The surface this nanobody covers is largely helical, with greasy and polar side chains lying side by side and a short loop nearby. It belongs to a LysR-family helix-turn-helix regulatory protein from Acinetobacter bohemicus, and the sequence may represent just one domain.

Target: MQLNALRYFVMVATTGSFAATAKHFQVPPSSVSRFISGLEQEIGQQLFYRNTRSVRLTEIGENTMSKLGMYLILLISLTSRLQVRVLV

Starting nanobody: QVQLQESGGGLVQPGGSLRLSCAASGSISSVLWVGWYRQPPGKQREWVATIYSLGLGIYADSVKGRFAISRDNAKNTVYLQMNDLKPEDTAVYYCNAYRKGERSWGQGTQVTVSS

Modelled complex:
């Protein structure tokens, strides 16, 4: 799983915009789209609904957002002996 | 279904501080995240910061180290502490919440940073 795919997923979910995500990370919009599609392929599940006018998370997408938040908080709450890269 | 009310805006001198509040109707524990956005005069709305349900906050580069987002579940309120304010921070600030496929926006609060 690519770390950038998780970063892009989190930001698209948060902002509701592939374009805003691409601007934030200073990458082409096609890279955001490609990395997220690769993530969906790796997990075998869609994270966003296809063919919607607005960006909408699937139930799996919402659960993934919840798990990422909890996972990052758990890692950050560990002692200072652990070195953790912040995804954002 | 979630109704949001921003407060805490005002006029402040450069270098000053303000704390914005986003009060929610209903429990914010059921909300996946709450974000702050701002719209500077004559510009498009831009993302500022977001806090997730378990307390992780993320920030736009332009505000890192100066702004801090926090939440108080008992008060159903999310805060944006804004320190070292600059004229370019002048904007209408909006909070936004995501819950079960729905995004809700507040009406906004004006922040003006001026001598």
């Amino acid at each position: 799983m690519q770390l950038n795919a998780l970063r892009y997923f989190v930001m698209v979910a948060t902002t509701g915009s592939f374009a805003a995500t691409a601007k934030h990370f200073q990458v082409p919009p096609s890279s955001v789209s490609r990395f997220i599609s690769g993530l969906e392929q790796e997990i075998g599940q869609q994270l966003f609904y296809r063919n919607t006018r607005s960006v909408r998370l699937t139930e799996i997408g919402e659960n993934t957002m919840s798990k990422l938040g909890m996972y990052l908080i758990l890692l950050i709450s560990l002692t200072s002996r652990l070195q953790v890269r912040v995804l954002v | 279904q979630v109704q949001l009310q921003e407060s805490g805006g005002g006029l402040v001198q450069p270098g000053g501080s303000l704390r914005l509040s986003c009060a929610a109707s209903g429990s914010i524990s059921s909300v996946l995240w709450v974000g702050w956005y701002r719209q500077p005069p004559g510009k498009q709305r831009e993302w500022v910061a977001t806090i997730y349900s378990l307390g992780l906050g993320i920030y736009a580069d332009s505000v890192k180290g100066r702004f801090a987002i926090s939440r108080d579940n008992a008060k159903n309120t999310v805060y944006l502490q804004m320190n070292d304010l600059k004229p370019e921070d002048t904007a209408v600030y909006y909070c936004n919440a995501y819950r079960k496929g729905e995004r809700s926006w507040g009406q906004g609060t004006q922040v003006t940073v001026s001598s």

Residues are numbered sequentially along each chain, not by an antibody scheme. Every structure here is predicted, and every outcome comes from comparing computed interfaces, not from measurement. Each candidate makes substitutions in the reference, the best design so far, which is initially the starting nanobody.

Q: The binder's Thr50, in CDR2, rests against target Thr14. What does T50H do?

A: The modelled interface deteriorates sharply, and the candidate cannot be placed reliably on the target. A histidine ring may be too bulky for this spot.

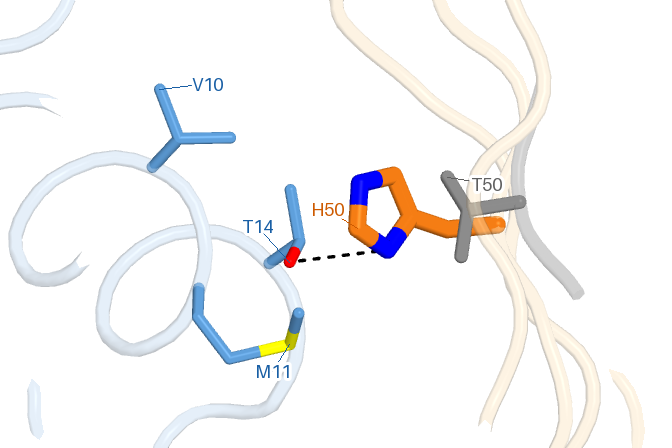
T50H with target Val10, Met11 and Thr14, showing the old side chain in gray, the new in orange and target residues in blue. The close-ups each come from a single predicted structure, whose polar contacts are dashed; the discussion ignores those that don't recur across predictions.

Q: In CDR2, Tyr52 hydrogen-bonds to target Thr14 and lies against target Met65, Gly55 makes no lasting contact, and Tyr59 grazes target His24. What follows from Y52H, G55D and Y59Q together?

A: A large deterioration follows, with no dependable binding mode. Losing Tyr52's contacts is a plausible cause, but the substitutions cannot be separated.

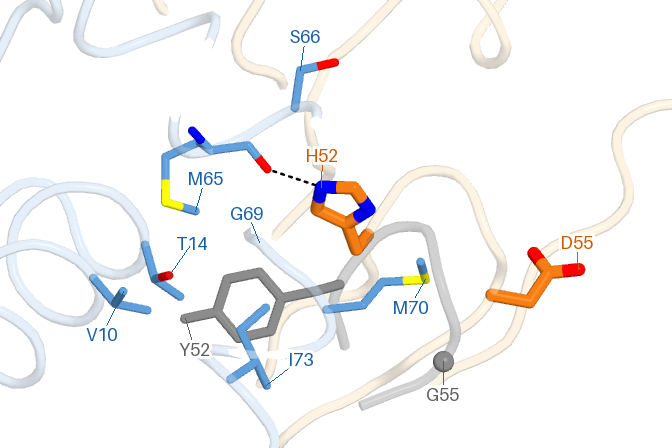
Y52H and G55D near target residues including Thr14 and Met65.

Q: What about T50D, Y52P and I58F, which replace the binder's Thr50 and Tyr52, both touching target Thr14, and its Ile58, which brushes target Met11?

A: Again the modelled interface deteriorates greatly, and the placement is uncertain. A buried charge or a proline-distorted loop could each contribute.

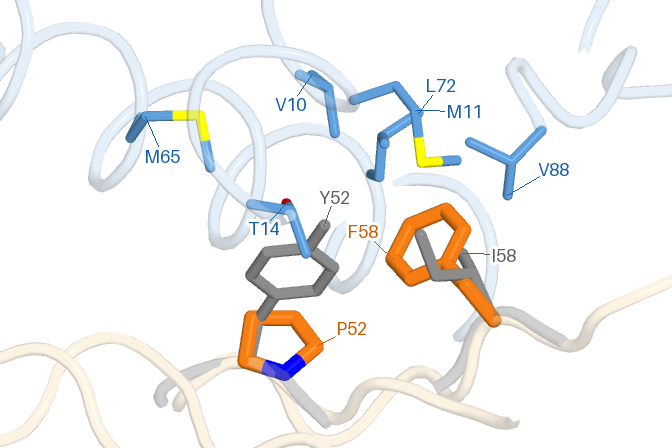
Y52P and I58F laid onto the reference's pose, near target Met11, Thr14 and Met65.

Q: Gly101 in CDR3 hydrogen-bonds through its backbone to target Glu62. How does G101D fare?

A: The modelled interface holds about level, so the reference stays. The binder repositions, and its Asp101 keeps the backbone bond and forms a salt bridge with target Arg56. It also sits near the negative Glu62, so attraction and repulsion may cancel.

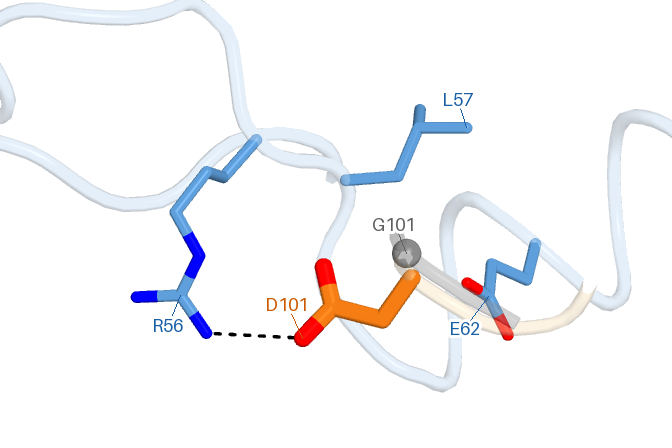
G101D with target Arg56, Leu57 and Glu62.

Q: Y52F removes only the hydroxyl from the binder tyrosine that touches target Thr14 and Met65. What happens?

A: The modelled interface deteriorates, and no trustworthy pose emerges. Since the ring survives, the hydrogen bond to Thr14 is probably what is missed.

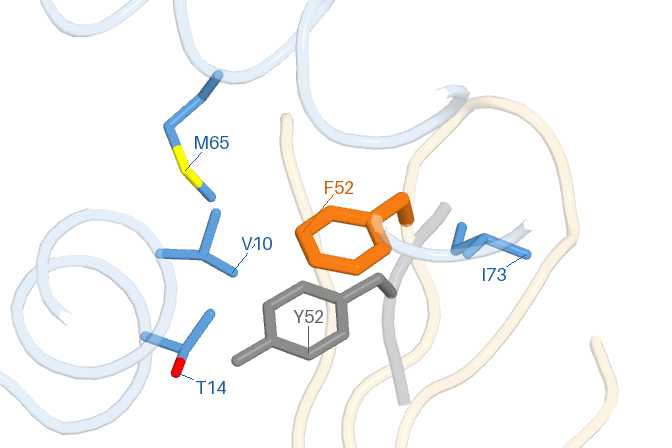
Y52F with target Val10, Thr14, Met65 and Ile73.

Q: Tyr98 in CDR3 leans on target Leu57 and Glu62 and hydrogen-bonds to the latter. What comes of Y98E?

A: The deterioration is severe, leaving the complex poorly defined. Glutamate presumably gives up the ring's packing while bringing a like charge toward Glu62.

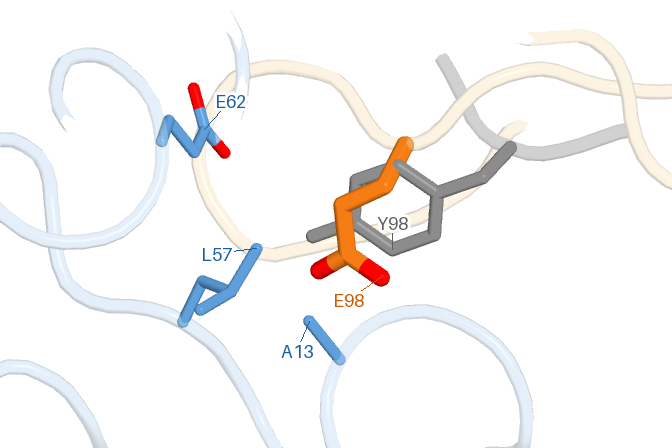
Y98E with target Ala13, Leu57 and Glu62.

Q: The binder's Ile58, in CDR2, only skims target Met11. What does I58L do?

A: The modelled interface improves, and this candidate becomes the reference. Leu58 lightly touches target Val10, while the binder's Trp33 loses a hydrogen bond to the backbone of target Thr14. These contacts do not explain the gain.

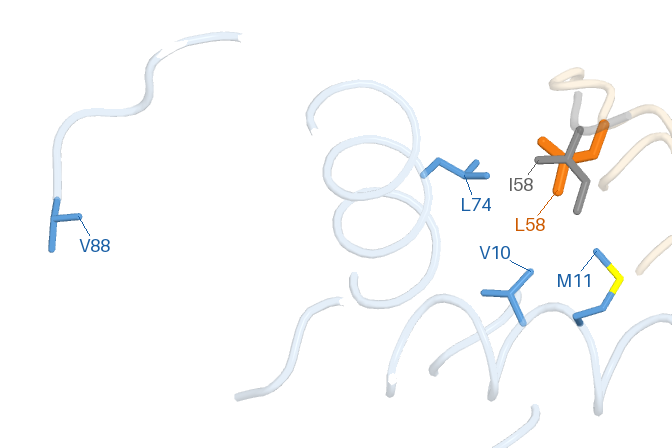
I58L near target residues including Val10 and Met11.

Q: Trp33 in CDR1 spreads across target Ala13, Thr14, Leu57 and Met65. How does W33L fare?

A: The modelled interface deteriorates badly, with no credible docking. In these surroundings, leucine may be too small to cover that patch.

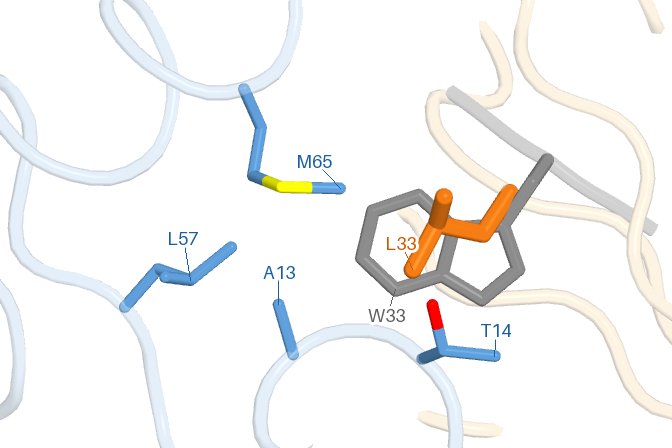
W33L with target Ala13, Thr14, Leu57 and Met65.

Q: The binder's Tyr52 now lies against target Val10 as well as Met65, still bonded to Thr14. What is the effect of Y52W?

A: A steep deterioration results, and the binder finds no settled position. Tryptophan is larger and probably cannot put its hydrogen-bond donor where the hydroxyl was.

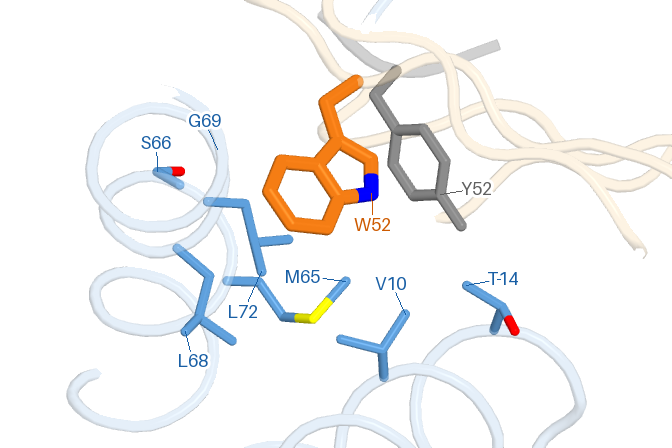
Y52W near target residues including Val10, Thr14 and Met65.

Q: And Y52F, at that same contact with target Val10, Thr14 and Met65, now that the binder carries Leu58?

A: The modelled interface deteriorates, this time greatly, and again the pose is unreliable. The ring alone appears insufficient.

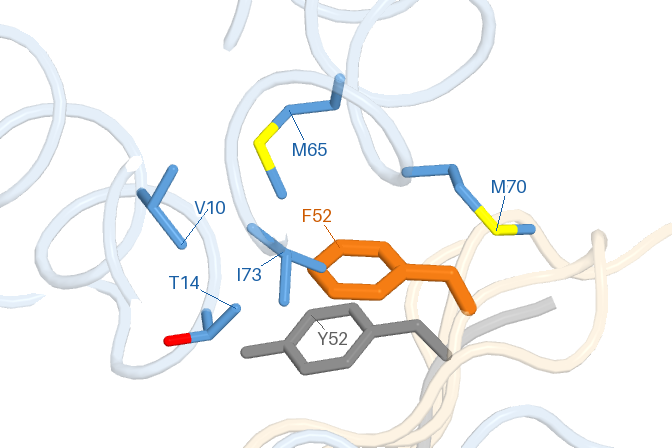
Y52F with target Val10, Thr14, Met65, Met70 and Ile73.

Q: Y52E puts a carboxylate in place of the binder's phenol group at that site. What results?

A: Here too the deterioration is large, with no convincing placement. Glutamate can accept hydrogen bonds, but its charge likely suits target Val10 and Met65 poorly. The site seems to want ring and hydroxyl together.

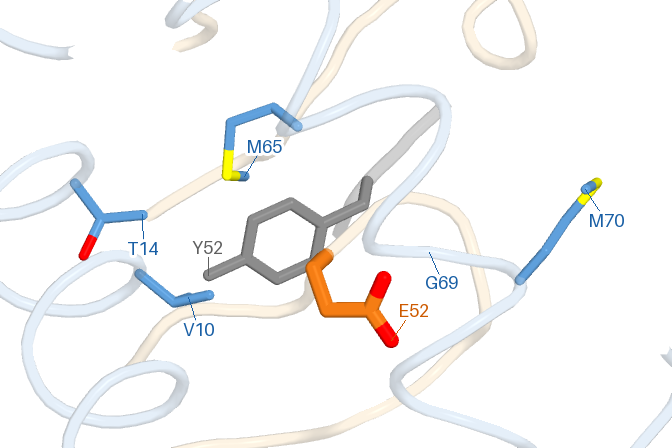
Y52E near target residues including Val10, Thr14 and Met65.

Q: The binder's Leu58 makes glancing contact with target Val10. What does L58F change?

A: The modelled interface deteriorates markedly. Phe58 still only grazes Val10, and the binder moves, suggesting that the ring disturbs the fit without adding useful packing.

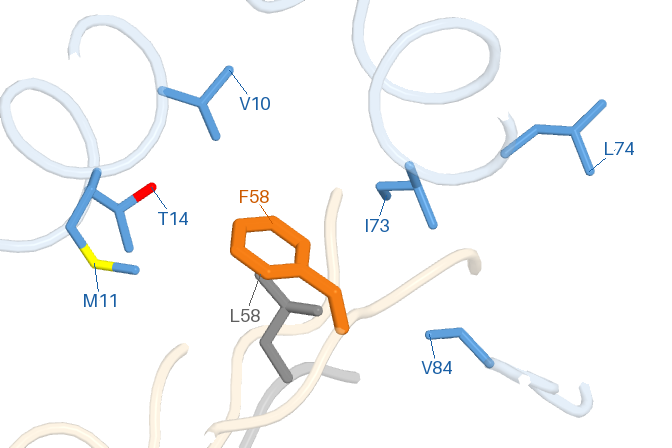
L58F near target residues including Val10, Met11 and Thr14.

Q: The binder's Trp33 covers target Ala13, Thr14, Leu57 and Met65, its Tyr98 meets target Leu57 and Glu62, and its Gly101 bonds to Glu62. What do W33T, Y98L and G101N do together?

A: They bring a large deterioration and an unresolved binding mode. Removing both aromatic rings may strip away too much packing, though no single substitution can be blamed.

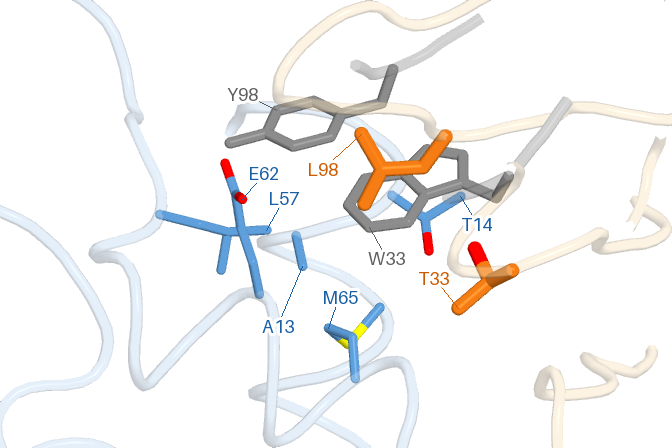
W33T and Y98L with target Ala13, Thr14, Leu57, Glu62 and Met65.

Q: In the reference, binder Leu56 has no stable contact, Gly101 bonds to target Glu62, and Arg103 in CDR3 bonds to the backbone of target Ala13 and Thr14. How about L56F, G101V and R103T?

A: The modelled interface deteriorates drastically, and the candidate cannot be positioned with confidence. Threonine probably lacks arginine's reach, but the other substitutions may matter too.

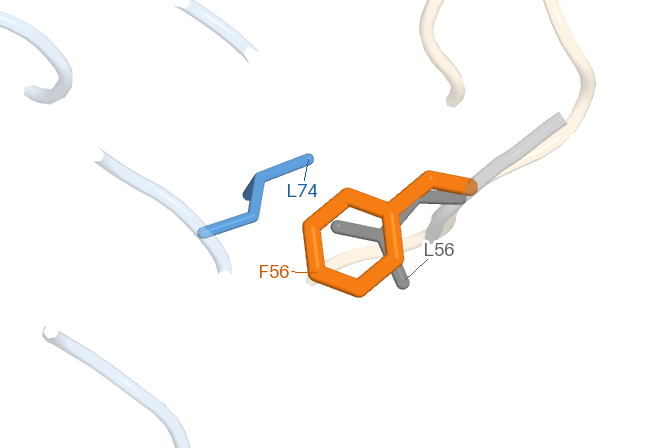
L56F laid onto the reference's pose, with target Leu74.

Q: Val34 in CDR1 has no consistent contact with the target. What follows from V34M?

A: The modelled interface improves, and Met34 is carried forward. It makes no lasting contact either, but binder Arg103 gains a hydrogen bond to the backbone of target Val55, while binder Tyr98 loses its bond to target Glu62. The effect is probably indirect, perhaps through packing inside the nanobody.

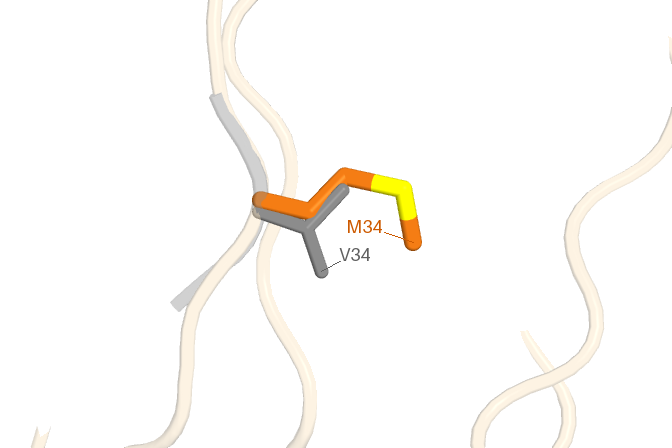
V34M, with no target residue close enough to be drawn.

Q: With Met34 in place, the binder's Trp33 still covers target Ala13, Thr14, Leu57 and Met65. How does W33L fare here?

A: It causes a large deterioration, again without a believable pose. Met34 does not seem to make up for the lost ring.

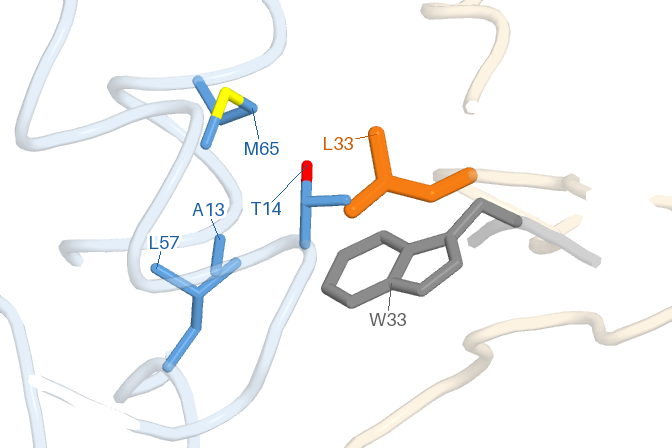
W33L with target Ala13, Thr14, Leu57 and Met65.

Q: What if W33L, at that same patch, comes with S53R and G57L, at CDR2 positions that have no regular contact with the target?

A: The modelled interface improves, and all three substitutions enter the reference. The binder settles differently: its Leu33 skims target Ala13 and Thr14, its Arg53 brushes target Ser66, and its Leu57 makes no lasting contact. Binder Tyr52 gains a hydrogen bond to the backbone of target Thr14, while framework Tyr37 loses one there and Arg103 loses its bond to target Val55.

Since W33L alone does so poorly, S53R, G57L or both presumably allow an arrangement that depends less on tryptophan.

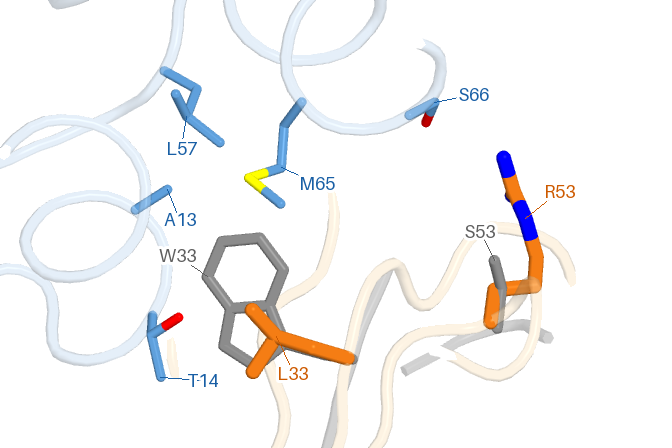
W33L and S53R with target Ala13, Thr14, Leu57, Met65 and Ser66.

Q: Leu54 in CDR2 rests against target Ser66 and Met70. What does L54S do?

A: The modelled interface improves, and the substitution is kept. Ser54 nestles against target Gly69. Glycine leaves a shallow place on a helix, and a small partner may let the loop approach more closely.

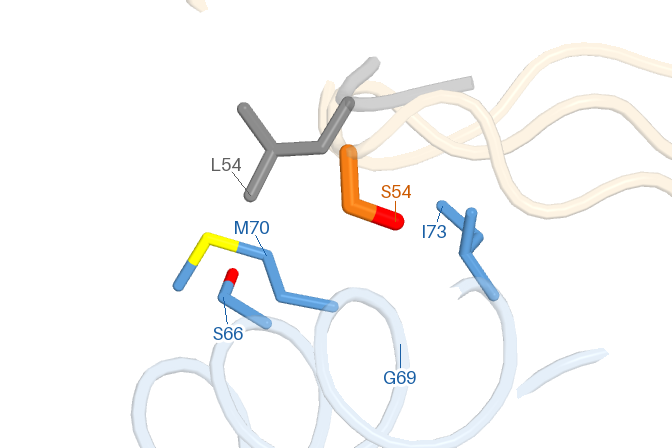
L54S with target Ser66, Gly69, Met70 and Ile73.

That candidate is the best overall. It carries W33L, V34M, S53R, L54S, G57L and I58L, and its interface is confidently predicted and greatly improved over the start.

Final nanobody: QVQLQESGGGLVQPGGSLRLSCAASGSISSVLLMGWYRQPPGKQREWVATIYRSGLLLYADSVKGRFAISRDNAKNTVYLQMNDLKPEDTAVYYCNAYRKGERSWGQGTQVTVSS

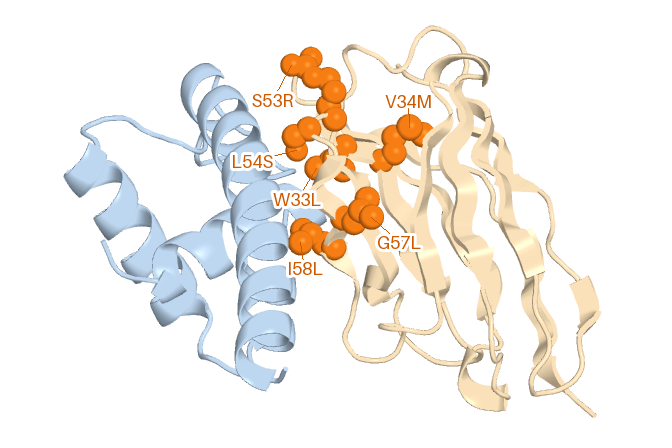
The final complex, with the target pale blue, the binder pale orange and side chains that differ from the start as orange spheres.

The predictions favor a binder organized around target Thr14. Binder Tyr52 hydrogen-bonds to its side chain and backbone while lying against target Met65, and no replacement tried matches it. The compact Thr50 rests on Thr14, and the long Arg103 reaches the backbone of target Ala13 and Thr14, although it is never changed alone.

Around this center, the models favor broad rings: framework Trp47, never varied, covers target Met11, Thr14, Thr15 and His24, and Tyr98 lies against target Leu57 and bonds to its backbone. Facing target Gly69, they prefer a small serine at binder position 54, with Leu56 beside it covering target Gly69, Leu72 and Ile73. Leucine at binder position 58 and methionine at 34 help despite little or no direct contact.

The predictions argue against histidine at binder position 50, any loss of the hydroxyl at 52, phenylalanine at 58 and glutamate at 98, while aspartate at 101 brings no net gain. Replacing Trp33 with leucine is favored only in company with the CDR2 substitutions S53R and G57L.